The target is a cupin domain from Bordetella trematum: MPSTARAVYAAVNHFFLLADDGRVRALGARRAGFEGWVTGLKEAPDSAAVHGDVWERHTGGDELLTLLQGEIVLHWMDEAGAAGRQCLRAGESVIVPRGRWHRLEVTCPSQLFFATPSQGSELRRVEP

The starting design is a 92-residue minibinder: MTIEEKIKKFKDFSKEFKEKFKGVELQTYTEPDEDDENEVYHTLNINDFELDKKKIKKVTEDYGFKVLEIDAFPDYLNEPGPGIAVAMKVKN

Co-folded model of the target and the binder:
Amino acid sequence: MPSTARAVYAAVNHFFLLADDGRVRALGARRAGFEGWVTGLKEAPDSAAVHGDVWERHTGGDELLTLLQGEIVLHWMDEAGAAGRQCLRAGESVIVPRGRWHRLEVTCPSQLFFATPSQGSELRRVEP
Amino acid sequence: MTIEEKIKKFKDFSKEFKEKFKGVELQTYTEPDEDDENEVYHTLNINDFELDKKKIKKVTEDYGFKVLEIDAFPDYLNEPGPGIAVAMKVKN
């Protein structure tokens, strides 16, 4: 069993799984089949880089989003059809509640950190 | 099966999957089980989140894998997305 505890990772190239037993595991790509939380660092030069035309929600729990650089608008909507938006700038965080549909619009090239449950993601394309 | 044979089986499956699903873009990953040096897990990332997960599961199981999970994923890295991730291992 190789030891990865001493490796230095390029954060933009990995998801990090925070497992329920306290282990942290570096994953080189999207993964399924693991329980826990997934964190990562995403470079977002524009909305396409964060699939800005796709609504996302996490039925497994909340999502923490922290903007390290740049500027984004988080769009949200609920099941009753109400909608809103929240502007995030560098140094700010938002907690996206479990089950809330949201999507990101990048207004300045950005870098963001996320933490979300590893399971329960649902996606829906923005209709024209 | 040996680790090498499992990896080859997964590569062959991914190629057949791509053909069956009209050339859909895929990424493939294999990683060892931390607790069993003779076991590997495979992930197939499918760059079309609108594909039928039940059909994906059946095709995967028919090829001889146990599906551990199928989940949608947003684009969290500099990879094509969004999509479906399928975790699997060769059936015992």

The site takes in an arginine-rich stretch of the target from R23 to G33, a patch around F15, K42, H51 and E56, and the segment from Q119 to R125. The binder meets it with several strands and their loops. Every structure and binding outcome described here is computed, not measured.

## Mutant 1: D75S and E79Y

Both changes lie in a binder loop. D75 forms a salt bridge and a backbone hydrogen bond with target K42, while E79 only grazes target G28 and A29. With both changes made, predicted binding stays put.

S75 merely brushes target K42 and H51, Y79 finds no lasting partner, and binder N45 gains a hydrogen bond to the target's R30 backbone. The salt bridge appears dispensable, and the starting design remains the running best.

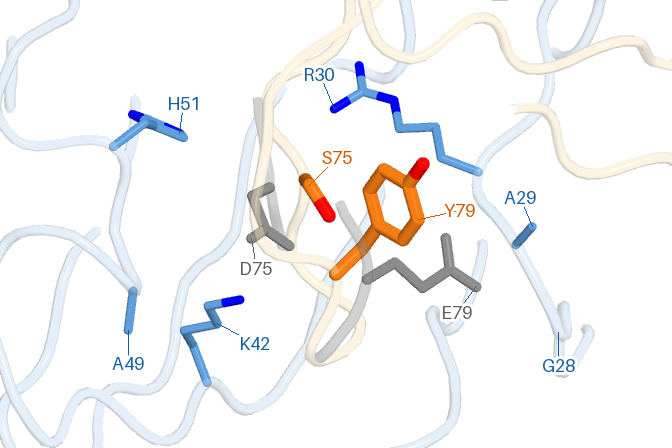
D75S and E79Y with target G28, A29, R30, K42 and H51, showing old side chains in gray, new ones in orange and target residues in blue. Only one of the repeated predictions is pictured each time, with dashes for its possible hydrogen bonds; the discussion ignores those that don't recur across predictions.

## Mutant 2: N45Q

N45, on the binder's second strand, lightly touches target A29 and R30. Carrying N45Q, the binder forms a predicted interaction that matches that of the running best.

The longer amide hydrogen-bonds to the target's R30 backbone, and binder D75 gains a hydrogen bond to target H51. Such bonds may do little more than replace bonds to water. The change is not kept.

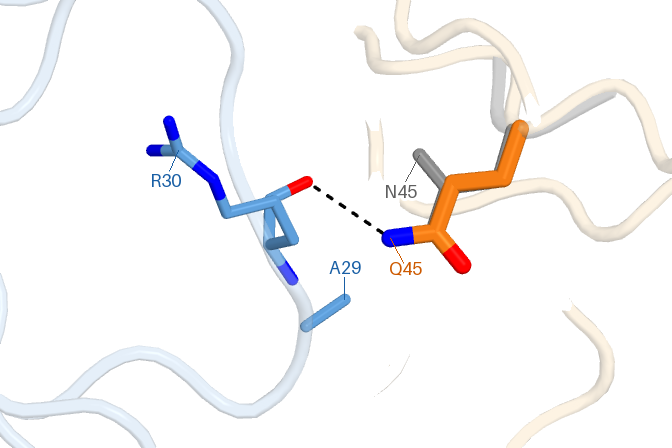
N45Q with target A29 and R30.

## Mutant 3: D75Y

An aromatic ring replaces the binder aspartate that pairs with target K42. The D75Y change is neutral for modelled binding.

Y75 lies against K42 without the salt bridge, and binder F49 loses touch with target R124. Position 75 again seems not to need a charge, and the aspartate stays.

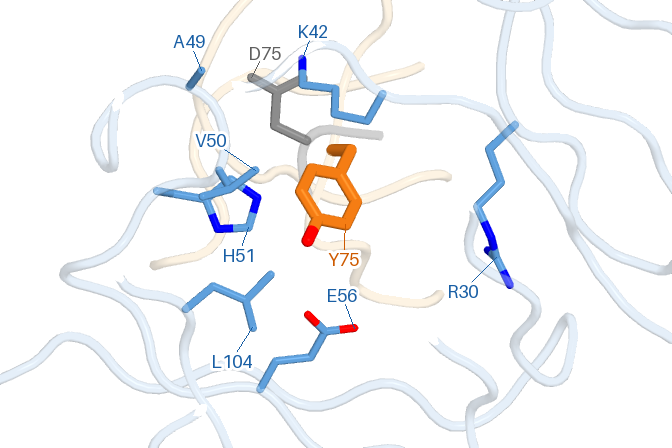
D75Y with target R30, K42, H51 and E56.

## Mutant 4: E69Y and A72F

On the binder's third strand, E69 contacts target A32, G33 and Q119, hydrogen-bonding to the G33 backbone and to Q119. A72 rests against target L123. Together, E69Y and A72F move predicted binding in neither direction.

Y69 keeps the same neighbors without the hydrogen bonds, and F72 reaches target S121 as well as L123. Added surface may offset the lost polar contacts. Neither change is kept.

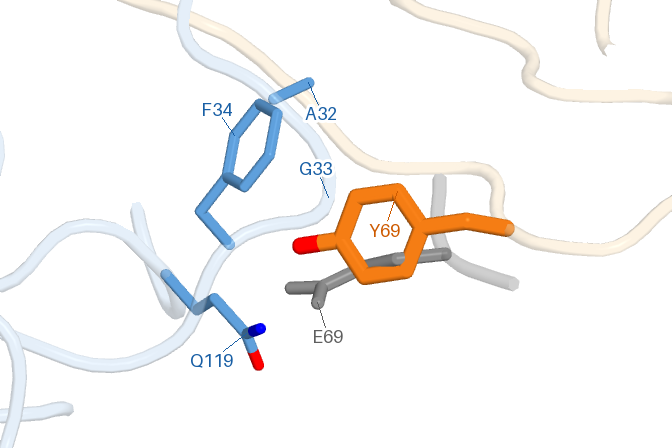
E69Y with target A32, G33, F34 and Q119.

## Mutant 5: F49L and A87H

Binder F49 sits in a loop against target V54, L123, R124 and R125, and A87, on the fourth strand, contacts target A32. Once F49L and A87H are made, the binder is expected to grip the target more loosely than the running best does.

The mutant cannot be placed reliably on the target, so its contacts are unknown. Leucine may cover too little of the patch, or histidine may crowd A32. Both changes are dropped.

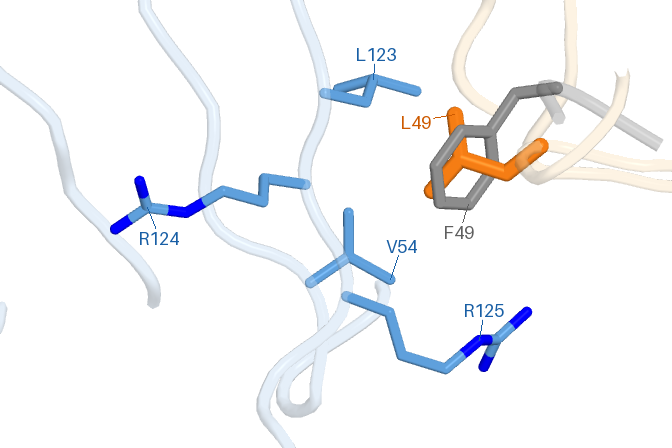
F49L with target V54, L123, R124 and R125.

## Mutant 6: Y29L and P74S

Y29, on the binder's first strand, lies against target A29 and R31. Loop residue P74 contacts target H51 and E56. Y29L and P74S make the design bind better in the prediction.

L29 contacts target L27 and R31, and S74 hydrogen-bonds to target E56. Binder Q27 now meets target A29, and binder T43 contacts target A32 and bonds to its backbone, although binder E34 loses its salt bridge to target R25. A hydroxyl plausibly suits the E56 carboxylate better than proline does, but the two effects cannot be separated. This mutant becomes the running best.

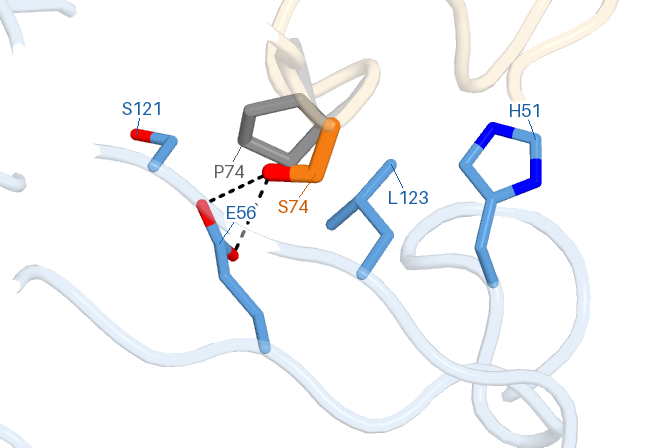
P74S with target H51, E56, S121 and L123.

## Mutant 7: E69A and Y76Q

In the running best, binder E69 contacts target G33, and loop residue Y76 contacts target F114. With E69A and Y76Q, predicted binding goes up.

Neither new residue makes much contact: A69 grazes target A32 and G33, and Q76 grazes target F15 and K42. Binder D71 now meets target A32 and moves its hydrogen bond from the target's G120 backbone to that of G33. Less bulk may let the strand settle differently, though the contacts give no clear explanation. Both changes carry forward.

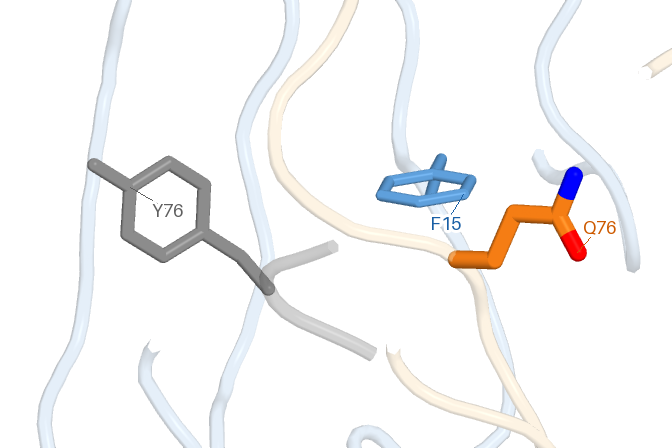
Y76Q with target F15, with the old binder superimposed on the new pose.

## Mutant 8: E79L

Binder loop residue E79 has no persistent contact with the target. Carrying E79L, the binder forms a modelled interaction stronger than that of the running best.

L79 has no persistent contact either, so any effect is probably indirect. Binder A72 gains a backbone-to-backbone hydrogen bond with target S121, and binder L29 reaches target A29. Binder D71 leaves target A32 and G33 for G120, and binder A85 loses its contact with A32. The loop may now let the third strand pair with the target. L79 is kept.

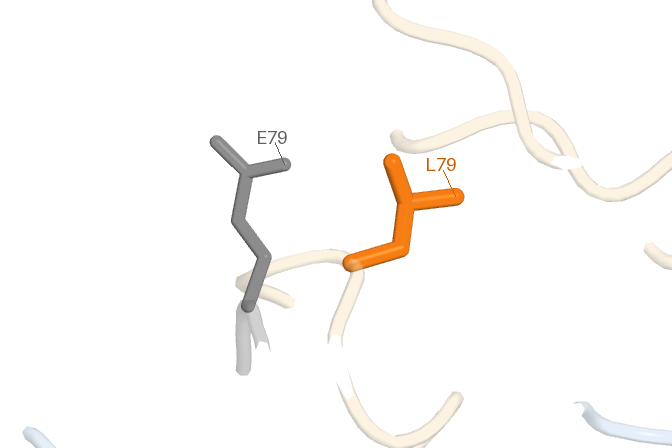
E79L, with no target residue near enough to be drawn.

## Mutant 9: Q27E and Q76Y

Q27, on the binder's first strand, contacts target A29, and binder Q76 now lies against target R30. The Q27E change, together with the return to tyrosine in Q76Y, helps predicted binding.

Both new residues keep those partners. Binder F73 gains contact with target Q119, N78 hydrogen-bonds to the target's G28 backbone, and the binder's G81 backbone bonds to target H51. Glutamate may suit the positively charged surroundings, and a ring can lie along an arginine, but neither can be credited alone. This mutant is the new running best.

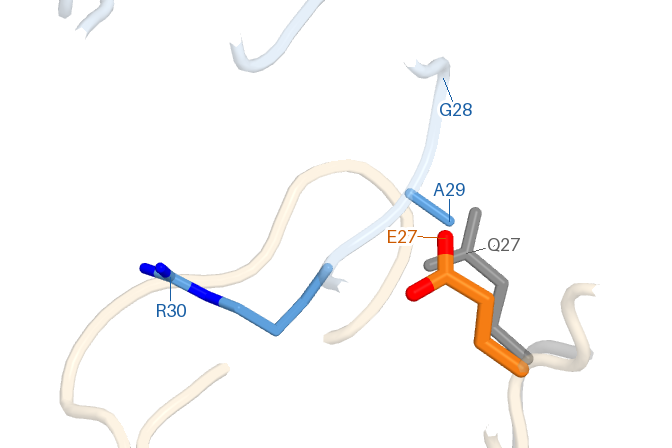
Q27E with target G28, A29 and R30.

## Mutant 10: D62K

D62, on the binder's second helix, makes no regular contact with the target. The charge reversal D62K leaves computed binding about level.

K62 also stays clear of the target, which probably explains the tolerance. It is not adopted.

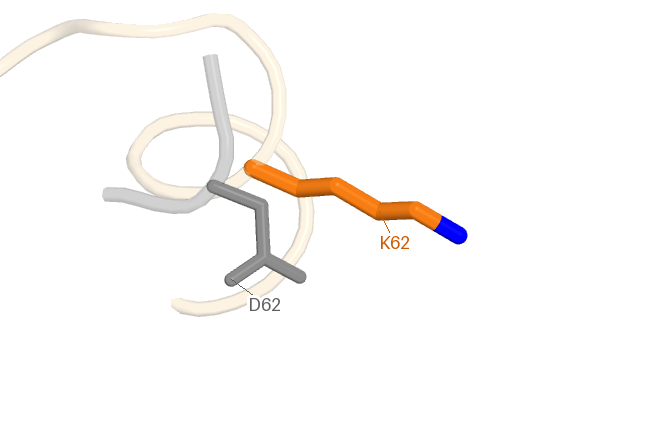
D62K, with no target residue in drawing range.

## Mutant 11: N45D and F49Q

Binder N45 hydrogen-bonds to the target's R30 backbone, and binder F49 lies against target L123 and R125. Once N45D and F49Q are made, the binder is predicted to grip far more loosely than the running best.

No dependable bound structure emerges. Glutamine lacks the broad nonpolar face of phenylalanine, and aspartate cannot donate a side-chain hydrogen bond as asparagine can. Either loss could matter, and both changes are discarded.

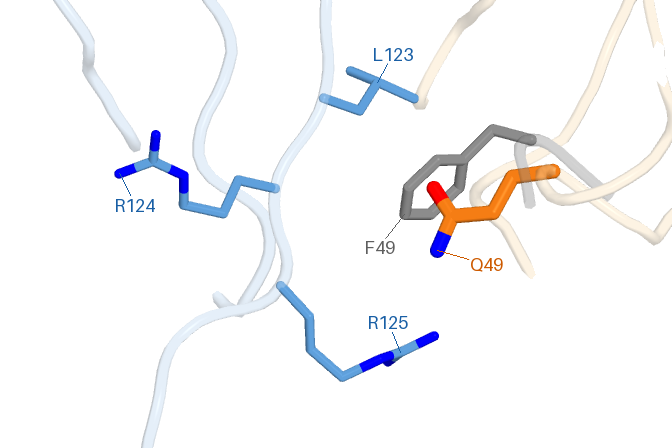
F49Q with target L123, R124 and R125.

## Mutant 12: K9L and D75N

K9, on the binder's first helix, is out of contact with the target. Binder D75 forms a salt bridge with target K42, and its backbone bonds to target R30. K9L and D75N make no appreciable difference to predicted binding.

L9 stays out of the interface. N75 keeps the backbone bond, hydrogen-bonds to K42 and touches target F15, while binder N45 gains contact with R30. A neutral residue again appears adequate beside K42. The running best is unchanged.

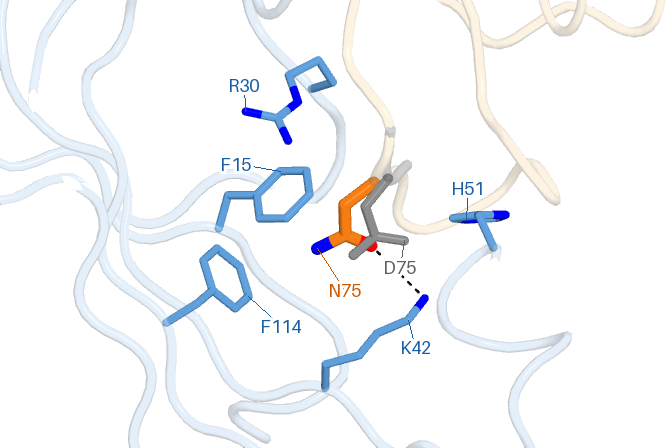
D75N with target F15, R30, K42, H51 and F114.

## Mutant 13: K11E

K11 is another residue on the binder's first helix with no lasting target contact. With K11E, expected binding holds steady.

E11 gains no partner, so its charge is probably too remote to benefit from the target's arginines. The lysine stays.

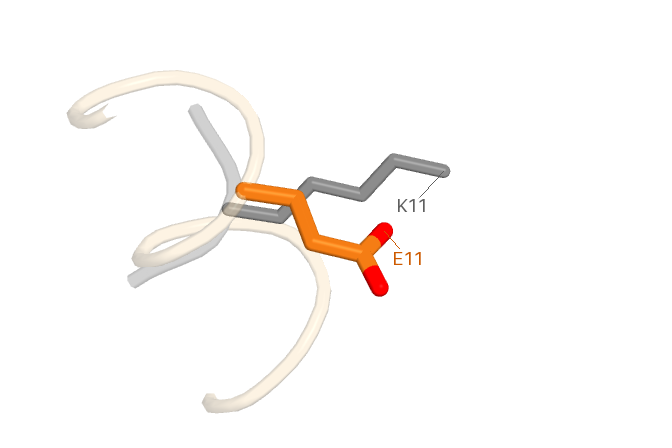
K11E, with no target residue close enough to appear.

## Mutant 14: F49L and D71S

Binder F49 contacts target L123 and R125, and D71, on the third strand, contacts target G120. Carrying F49L and D71S, the binder forms a weaker predicted interaction than the running best.

L49 keeps L123 but loses R125, and S71 only skims target A32 and G120. Binder P82 loses L123, and the backbone bond to target H51 passes from binder G81 to P80. Smaller side chains seem to leave this region less well covered, though either change could be responsible. Neither is kept.

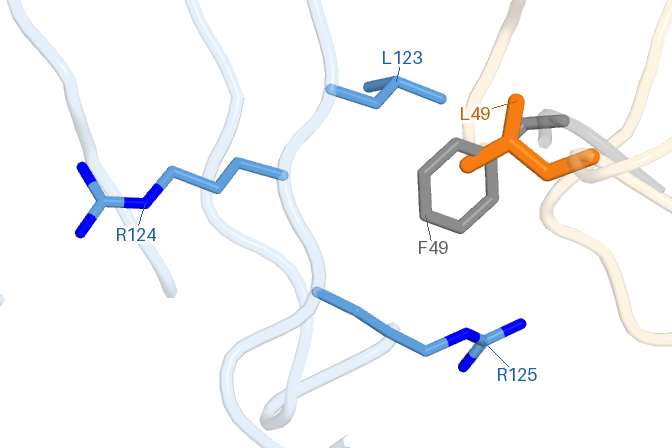
F49L with target L123, R124 and R125.

## Mutant 15: E31M and Y76W

E31, on the binder's first strand, forms salt bridges with target R25 and R31 and touches target L27. Binder Y76 lies against target R30. Together, E31M and Y76W hurt modelled binding.

M31 touches R25 and L27 but cannot form salt bridges. W76 still contacts R30, while binder L77 loses target A29. The missing charge pairing is a likely cause, although the larger ring may also disturb the loop. Both changes are dropped.

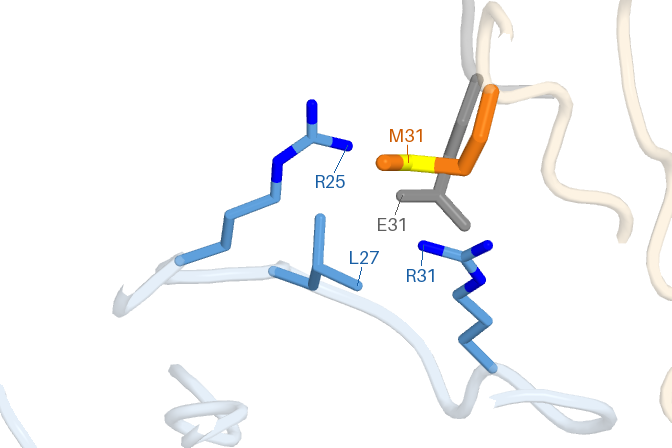
E31M with target R25, L27 and R31.

## Mutant 16: F49R and A85Q

Binder F49 rests on target L123 and R125, while A85, on the fourth strand, grazes target R30 and A32. With F49R and A85Q, predicted binding turns sharply downward.

The prediction settles on no reliable placement. R49 would bring positive charge close to target R125 while removing a ring from L123, and Q85 may add crowding. Neither change is retained.

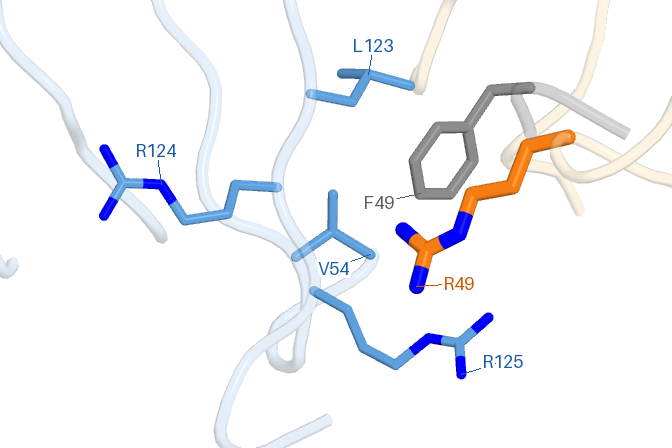
F49R with target V54, L123, R124 and R125.

## The final design

The overall best is mutant 9, which differs from the start by Q27E, Y29L, E69A, P74S and E79L. It is predicted to bind far better than the starting design, with a confidently modelled interface.

Final sequence: MTIEEKIKKFKDFSKEFKEKFKGVELETLTEPDEDDENEVYHTLNINDFELDKKKIKKVTEDYGFKVLAIDAFSDYLNLPGPGIAVAMKVKN

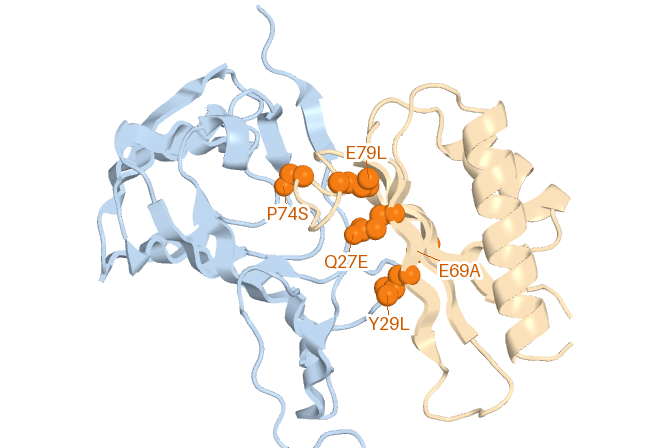
The final complex, with the target in pale blue, the binder in pale orange and side chains that differ from the start as orange spheres.

## What the predictions favor

The predictions favor phenylalanine at binder position 49, against target L123 and R125, with binder A72 and P82 also covering L123. They favor acidic residues facing the target's arginines: binder E31 pairs with R25 and R31, E34 with R23 and R25, and E50 with R125.

Elsewhere, the best model places binder L29 against target A29 and R31, rings at binder 73 and 76 along target R30, and binder L77 against target N13 to F15. Binder S74 offers a hydroxyl to target E56, and binder A72 pairs backbones with target S121. Alanine at binder 69 and leucine at 79 accompany predicted gains despite little direct contact, and only L79 is tested alone. Binder position 75 tolerates varied side chains, and the helix changes tried have little effect.

The predictions argue against replacing F49 with a smaller, polar or positive residue, and against removing the charge of E31. Each of those changes comes paired with another, so the evidence is firmer for position 49, where every replacement accompanies a predicted loss.